How does a binder grip a surface that mixes greasy side chains with charged ones? On this target, a bacterial NIPSNAP domain-containing protein, helices and strands place methionines and aromatic rings beside aspartates and an arginine. Covering nonpolar surface is generally favorable, but burying a charge is costly unless something replaces its water.

Target sequence: MSLIHRRIFYAKVGAANELVQLMHDDNSAMARFGSAINSRILTDHMTGRSDRVVMEWEADDIWSMDAAMNQVMANPEGADFFGEWMEKLNALIHYSEGELWDVR

Starting binder, a nanobody: QLQLVETGGGLVKPGGSLRLSCVVSGFNVAFLSLAWVRQAPGKELEWVSDILVYLLITYYADSVKGRFTISTDNAKNTLYLQMSSLKPEDTAVYYCARIESAGGGLYYYWGQGTQVTVSS

This is the structural model for those sequences.
Amino acid sequence: MSLIHRRIFYAKVGAANELVQLMHDDNSAMARFGSAINSRILTDHMTGRSDRVVMEWEADDIWSMDAAMNQVMANPEGADFFGEWMEKLNALIHYSEGELWDVR
Amino acid sequence: QLQLVETGGGLVKPGGSLRLSCVVSGFNVAFLSLAWVRQAPGKELEWVSDILVYLLITYYADSVKGRFTISTDNAKNTLYLQMSSLKPEDTAVYYCARIESAGGGLYYYWGQGTQVTVSS
């Protein structure tokens, strides 16, 4: 049974476009460091909150998702990238949430 | 190199609250997967809660769901367990541990523990 993992980031005023770019940078770094993670980046289509950026991906289980991140962090260049990425993220958002959904 | 130090335990009456802390050194908490586990006197270790920090996913044992909240403060490199509606059954030594996902979710770094006692 597959899962959809969704990370929801709530942008500070004026930060949404920069946050979208930061999520593209996350995807590019995952690919560069050998992760098979393939994430969609979603924003609201004119229907409610305009401050959300969502990263969404599908995997078999959460532990395989977590192991993929651990593998990236074991590479010194990956660890350096994501350290900086996290600092940039924290500057752009108020809040973040994670969700797991079963695909039925 | 990775060190985990638990604090915040104490004596509290039933229905009370405590916040446990686990100060992490030697690694950035934002990219760790961490757990709280506990051991009551004469009992086996019991899993309490997991947090997969980068993935923003938390899990709770049924016995603590709705009463305990696991979280991190990345600026302080610290893991928390906020406990509320405490019961005598929650009396235990509480430990934080690192989860190793590449090894099938095995725990292999362990703090020294902090005692929580819930008594009238």

All structures and outcomes here are computed predictions, untested by experiment. Numbering is sequential along each chain, with no antibody scheme.

Initially, the binder's CDR1 loop meets the target's helices, CDR2 spans helices and strands, and CDR3 sits by target W63, D66 and A67. Each candidate mutates the reference, meaning the best binder so far, and is compared with it. Mutations carry forward only when a candidate becomes the reference.

What's the binding verdict on F to M at position 31? Unfavorable: weaker predicted binding. In CDR1, phenylalanine lies against target M69, M73, F82 and M86. Methionine keeps only M73, and binder A30 loses target M86. A flexible chain probably covers this nonpolar patch less well than a ring.

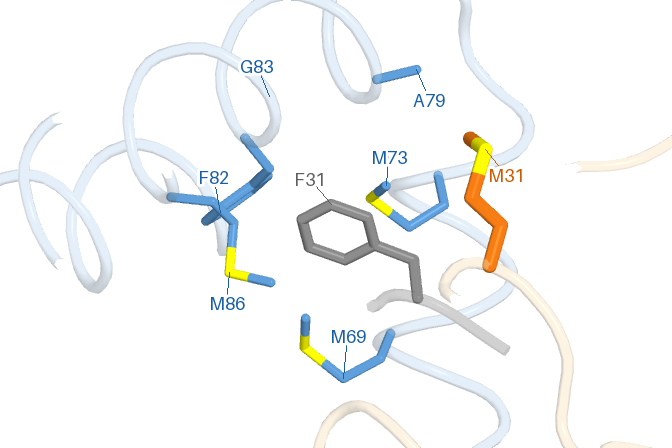
F to M at position 31, with the old side chain gray, the new orange, and target residues including M69, M73, F82 and M86 blue. Throughout, dashed lines are the polar contacts of just the one model drawn; the discussion ignores those that don't recur across predictions.

Is A to P at position 30, with I to P at position 99, harmful or helpful? Very harmful, the prediction suggests. Position 30 in CDR1 loses target M86, and position 99 in CDR3 loses target W63. Proline restricts the backbone and may distort either loop, but the two effects cannot be separated.

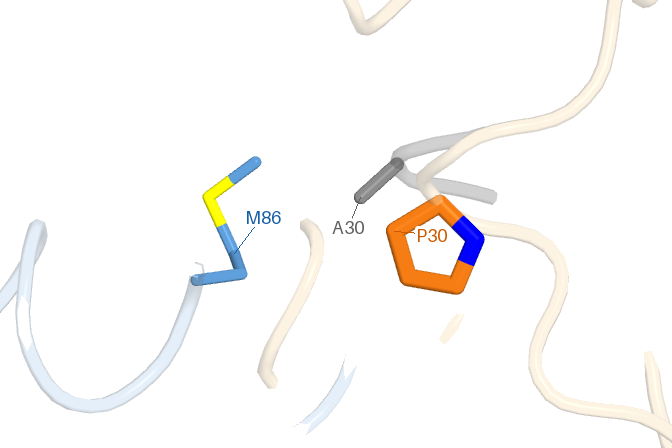
A to P at position 30, beside target M86.

What do S to K at position 33 and L to T at position 56 do to binding? They are predicted to weaken it greatly. Previously, serine in CDR1 hydrogen-bonds to target D66, and leucine in CDR2 touches target R7, S96 and E97. This candidate cannot be placed reliably, so contacts cannot show which mutation matters.

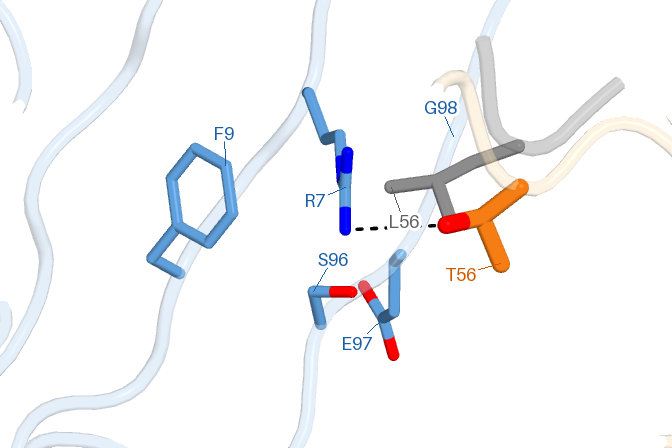
L to T at position 56, near target R7, S96 and E97.

What is the net effect of L to F at position 55? A predicted gain in binding, making this candidate the reference. This CDR2 residue keeps its backbone hydrogen bond to target H5 and its contacts with target I62, M65 and D66, while also reaching target W57 and M69. The ring seems to fill the space between strand and helix better, outweighing contacts lost by binder F31 and L56.

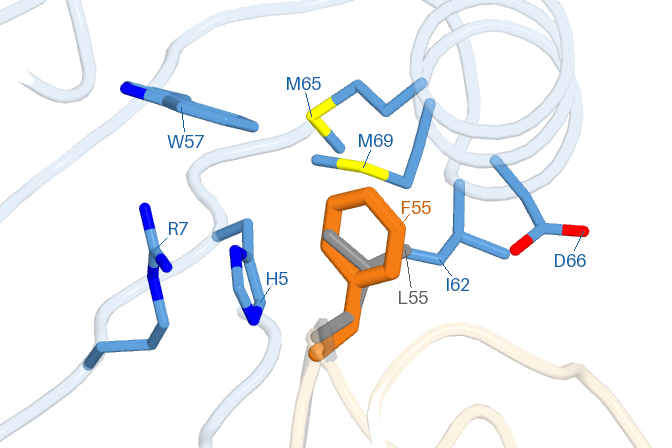
L to F at position 55, among target H5, W57, M65 and M69.

How would you describe the impact of S to L at position 101? Negative, as modelled. In CDR3, serine hydrogen-bonds to target D66, whereas leucine leaves it and rests on target W63 and A67. The added greasy contact apparently cannot replace a hydroxyl that partners the carboxylate.

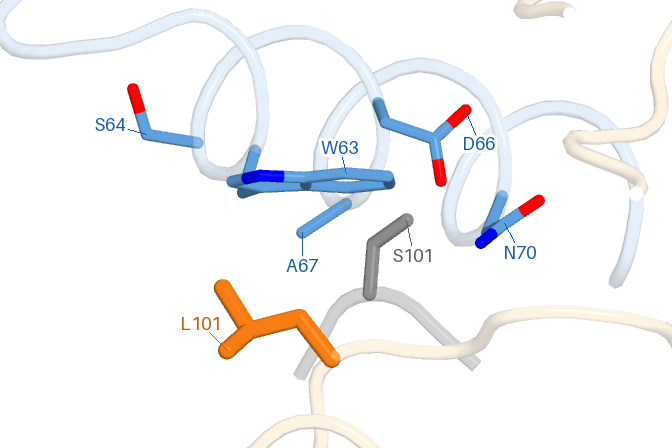
S to L at position 101, near target W63, D66 and A67.

Will L to V at position 56 let the binder engage the target more strongly? No, predicted binding is about the same. Valine trades target S96 for R7, keeps E97 and G98, and forms a backbone hydrogen bond with G98. Binder Y54 meanwhile loses target W57 and F82, so gains and losses may cancel. The reference keeps leucine.

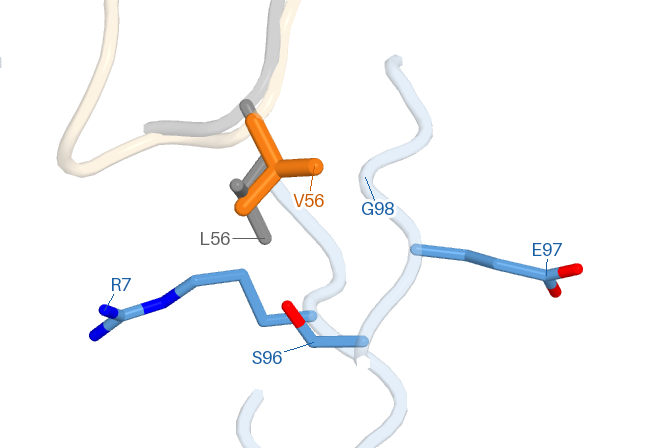
L to V at position 56, alongside target R7, S96, E97 and G98.

What's the verdict on F to L at position 55 with L to Y at position 56? Very unfavorable: far weaker computed binding. The reference's contacts here, including target W57 and G98, give way to an uncertain placement. Because this candidate differs from the starting binder only at position 56, tyrosine may be too bulky against the target's strand.

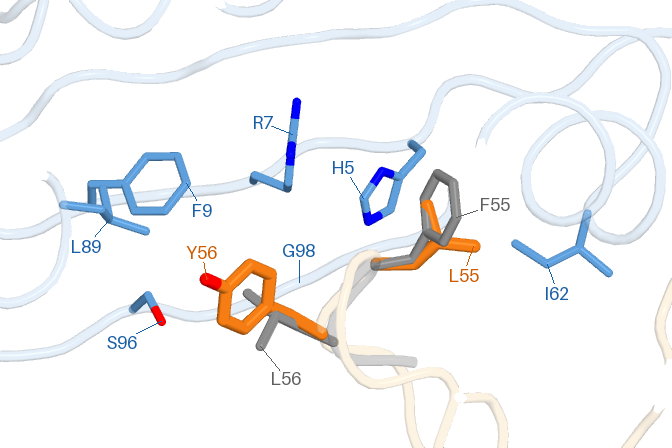
F to L at position 55 and L to Y at position 56, with target H5, R7, I62 and S96.

Is S to D at position 33 harmful or helpful? Harmful, by prediction. The hydrogen bond to target D66 is replaced by two negative charges close together, which probably repel. Binder Y54 and I57 also lose some packing.

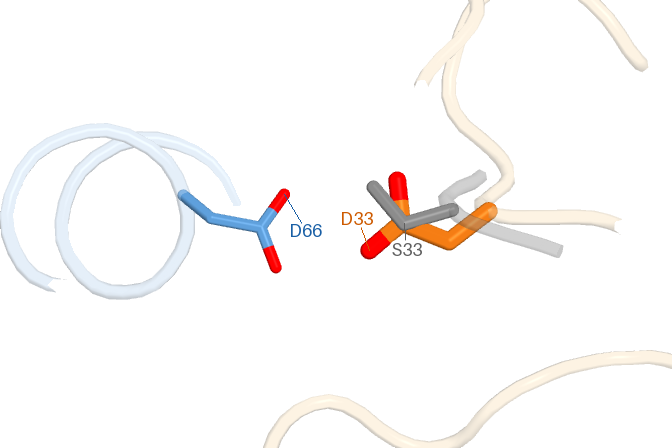
S to D at position 33, beside target D66.

What does F to T at position 31 do to binding? It sharply weakens modelled binding. Threonine touches target M73 but misses F82 and M86, and binder F55 loses target I62. As with methionine, the likely problem is poor coverage of the patch, here by a shorter, more polar side chain.

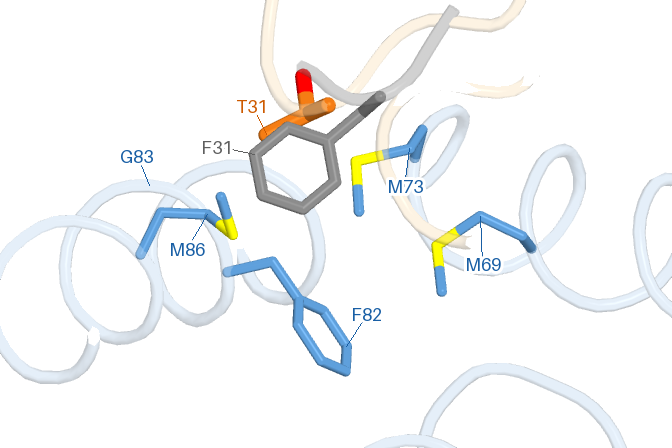
F to T at position 31, near target M73, F82 and M86.

What is the net effect of G to E at position 105? A gain in predicted binding, and a new reference. Neither residue at this CDR3 position contacts the target consistently, so no direct interaction explains it. Elsewhere, binder S33 and L106 gain target W63, and binder S101 gains a backbone hydrogen bond to target N70. Replacing flexible glycine may steady the loop.

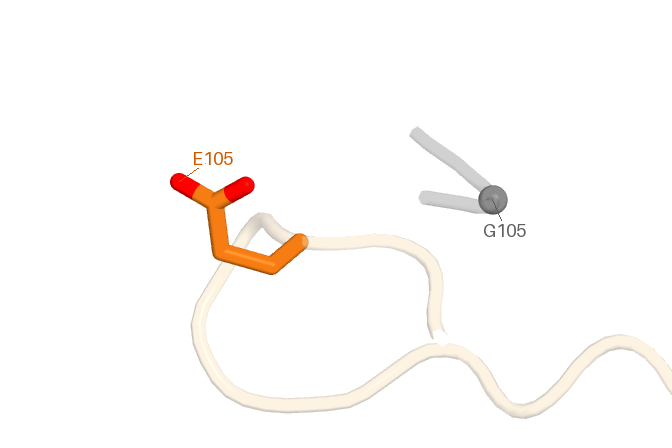
G to E at position 105, with the old binder overlaid on the new pose and no target residue close enough to draw.

How would you describe the impact of F to Y at position 55? Negligible, according to the prediction. Tyrosine hydrogen-bonds to the backbone of target M65 and keeps H5 and M69, but gives up packing against W57, I62 and D66. New polar contacts plausibly offset the loss. Phenylalanine stays.

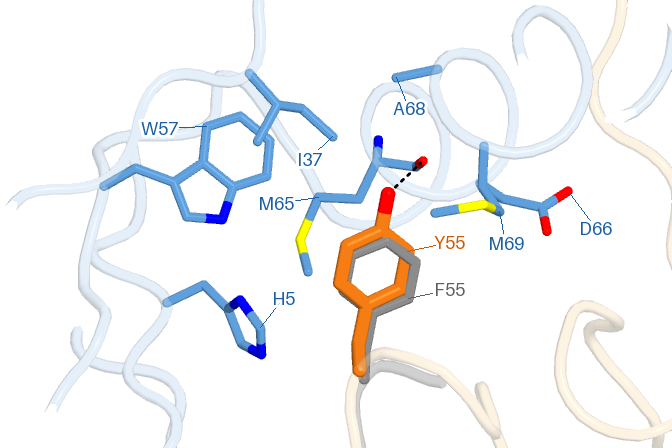
F to Y at position 55, among target H5, W57, M65 and M69.

Will E to N at position 100 and S to L at position 101 strengthen the grip? No, it is expected to be far weaker. Position 100 in CDR3 only grazes the target either way. Leucine has a backbone hydrogen bond to target D66, but lacks serine's hydroxyl and loses target A67 and N70. Leucine alone is unfavorable in an earlier candidate, so it probably contributes, while asparagine's share is unknown.

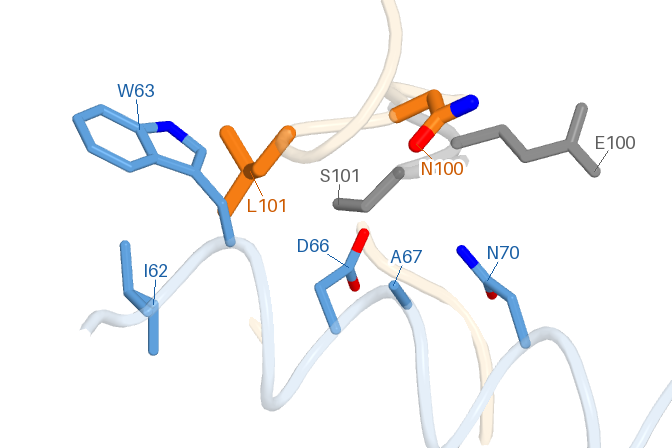
E to N at position 100 and S to L at position 101, near target W63, D66 and N70.

What's the binding verdict on F to R at position 55? Unfavorable: much weaker predicted binding. Arginine forms a salt bridge with target D26 but also approaches the positive target R7. The binder shifts, and its F31 loses target F82 and M86. A salt bridge seemingly cannot repay putting a charge where uncharged rings fit well.

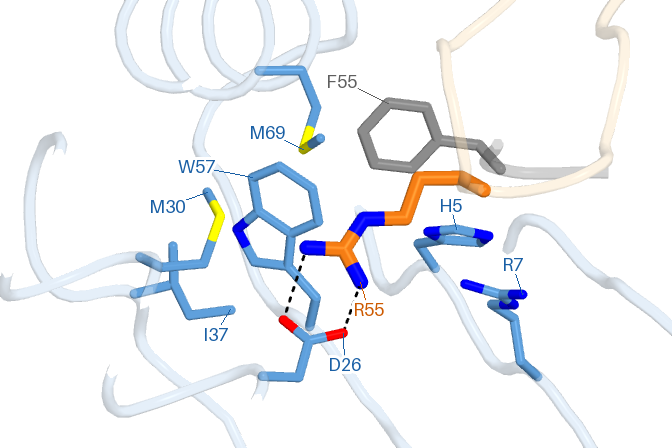
F to R at position 55, near target R7, D26 and W57.

Is S to G at position 33 harmful or helpful? Harmful, as computed. Serine touches target W63 and hydrogen-bonds to target D66, which glycine hardly reaches. Together with the aspartate result, this suggests that the position needs a hydrogen-bond donor as well as freedom from repulsion.

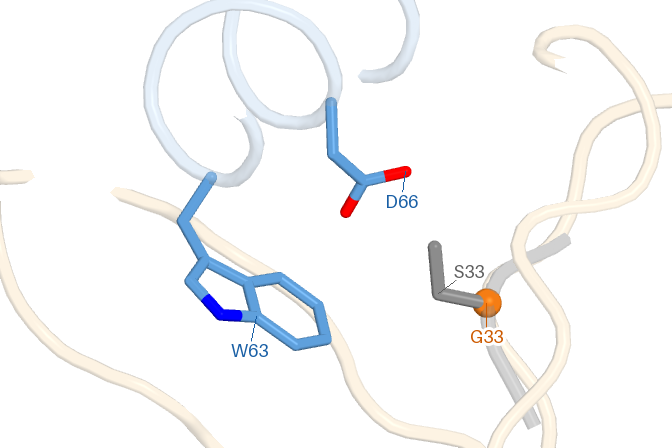
S to G at position 33, beside target W63 and D66.

What does Y to Q at position 54 do to binding? It greatly weakens predicted binding. This CDR2 tyrosine hydrogen-bonds to target R7 and D26 while nestling against target W57, M69, F82 and W85. Glutamine manages only M69 and a backbone hydrogen bond to R7. Tyrosine probably suits this mixed pocket by offering both a broad ring and a polar tip.

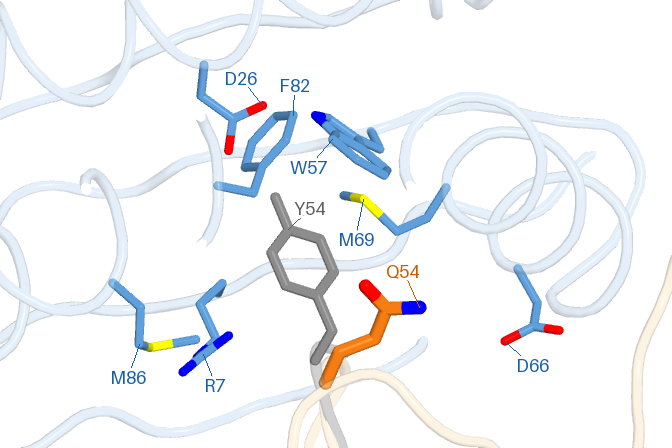
Y to Q at position 54, among target R7, D26, W57, M69 and F82.

What is the net effect of I to V at position 57? Essentially none on computed binding. In CDR2, isoleucine touches target H5, G98, E99 and L100, while the shorter valine keeps just L100. The other contacts may therefore contribute little. The reference retains isoleucine.

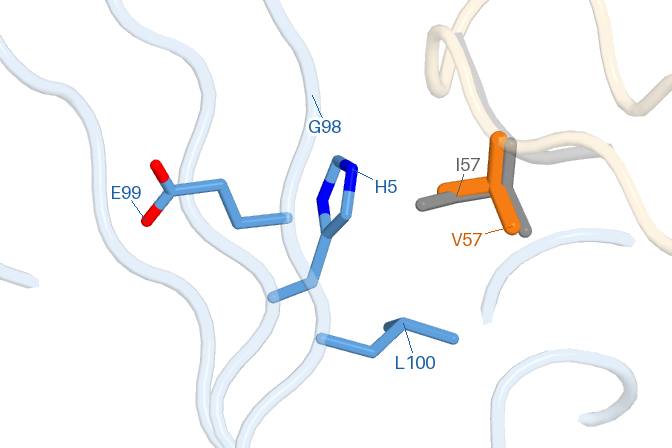
I to V at position 57, alongside target H5, G98, E99 and L100.

How would you describe the impact of L to Y at position 32 with L to F at position 34? Positive, as predicted, and this candidate becomes the reference. Neither CDR1 leucine holds a lasting target contact. Tyrosine now reaches target M73, while phenylalanine stays off the interface, and target W63 exchanges binder S33 for binder D50. The new contacts or altered packing within the binder could be responsible, but neither mutation is tested alone.

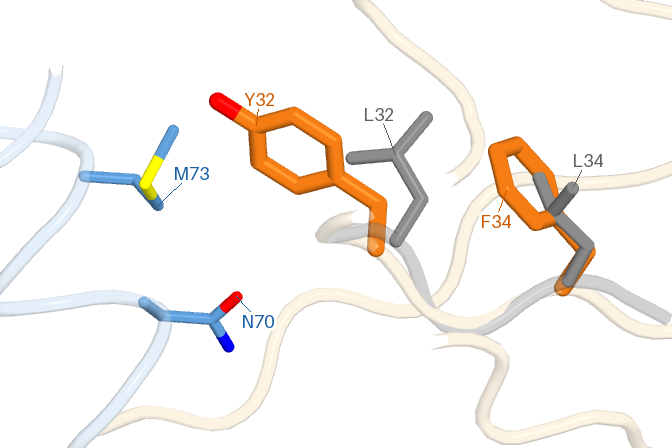
L to Y at position 32 and L to F at position 34, with target N70 and M73.

This last reference ranks best overall. It carries F55, E105, Y32 and F34, has a confidently modelled interface, and is predicted to bind far better than the starting nanobody.

Final sequence: QLQLVETGGGLVKPGGSLRLSCVVSGFNVAFYSFAWVRQAPGKELEWVSDILVYFLITYYADSVKGRFTISTDNAKNTLYLQMSSLKPEDTAVYYCARIESAGGELYYYWGQGTQVTVSS

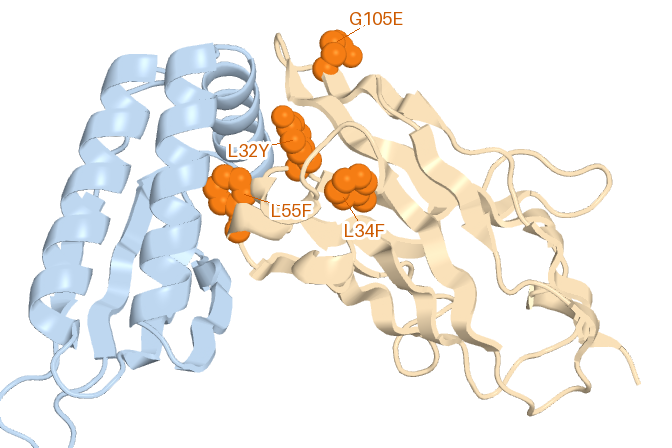
The final complex, with the target pale blue, the binder pale orange and side chains that differ from the start as orange spheres.

What, then, does this target want from a binder? The predictions favor aromatic side chains at the heart of the interface: binder F31 over target M73, F82 and M86; binder Y54 linking nonpolar packing to target R7 and D26; and phenylalanine or tyrosine at position 55, against target H5, M65 and M69. They also favor small hydrogen-bond donors, binder S33 and S101, around target D66, with binder L52, I99 and L106 covering target W63. Glutamate at position 105 and the aromatic pair at positions 32 and 34 are favored too, perhaps partly through loop shape.

Along the target's strand, binder positions 56 and 57 each tolerate valine. The predictions argue against removing the rings at positions 31 and 54, placing an acid at 33, arginine at 55 or leucine at 101, introducing prolines at 30 and 99 together, and probably adding a bulky ring at 56.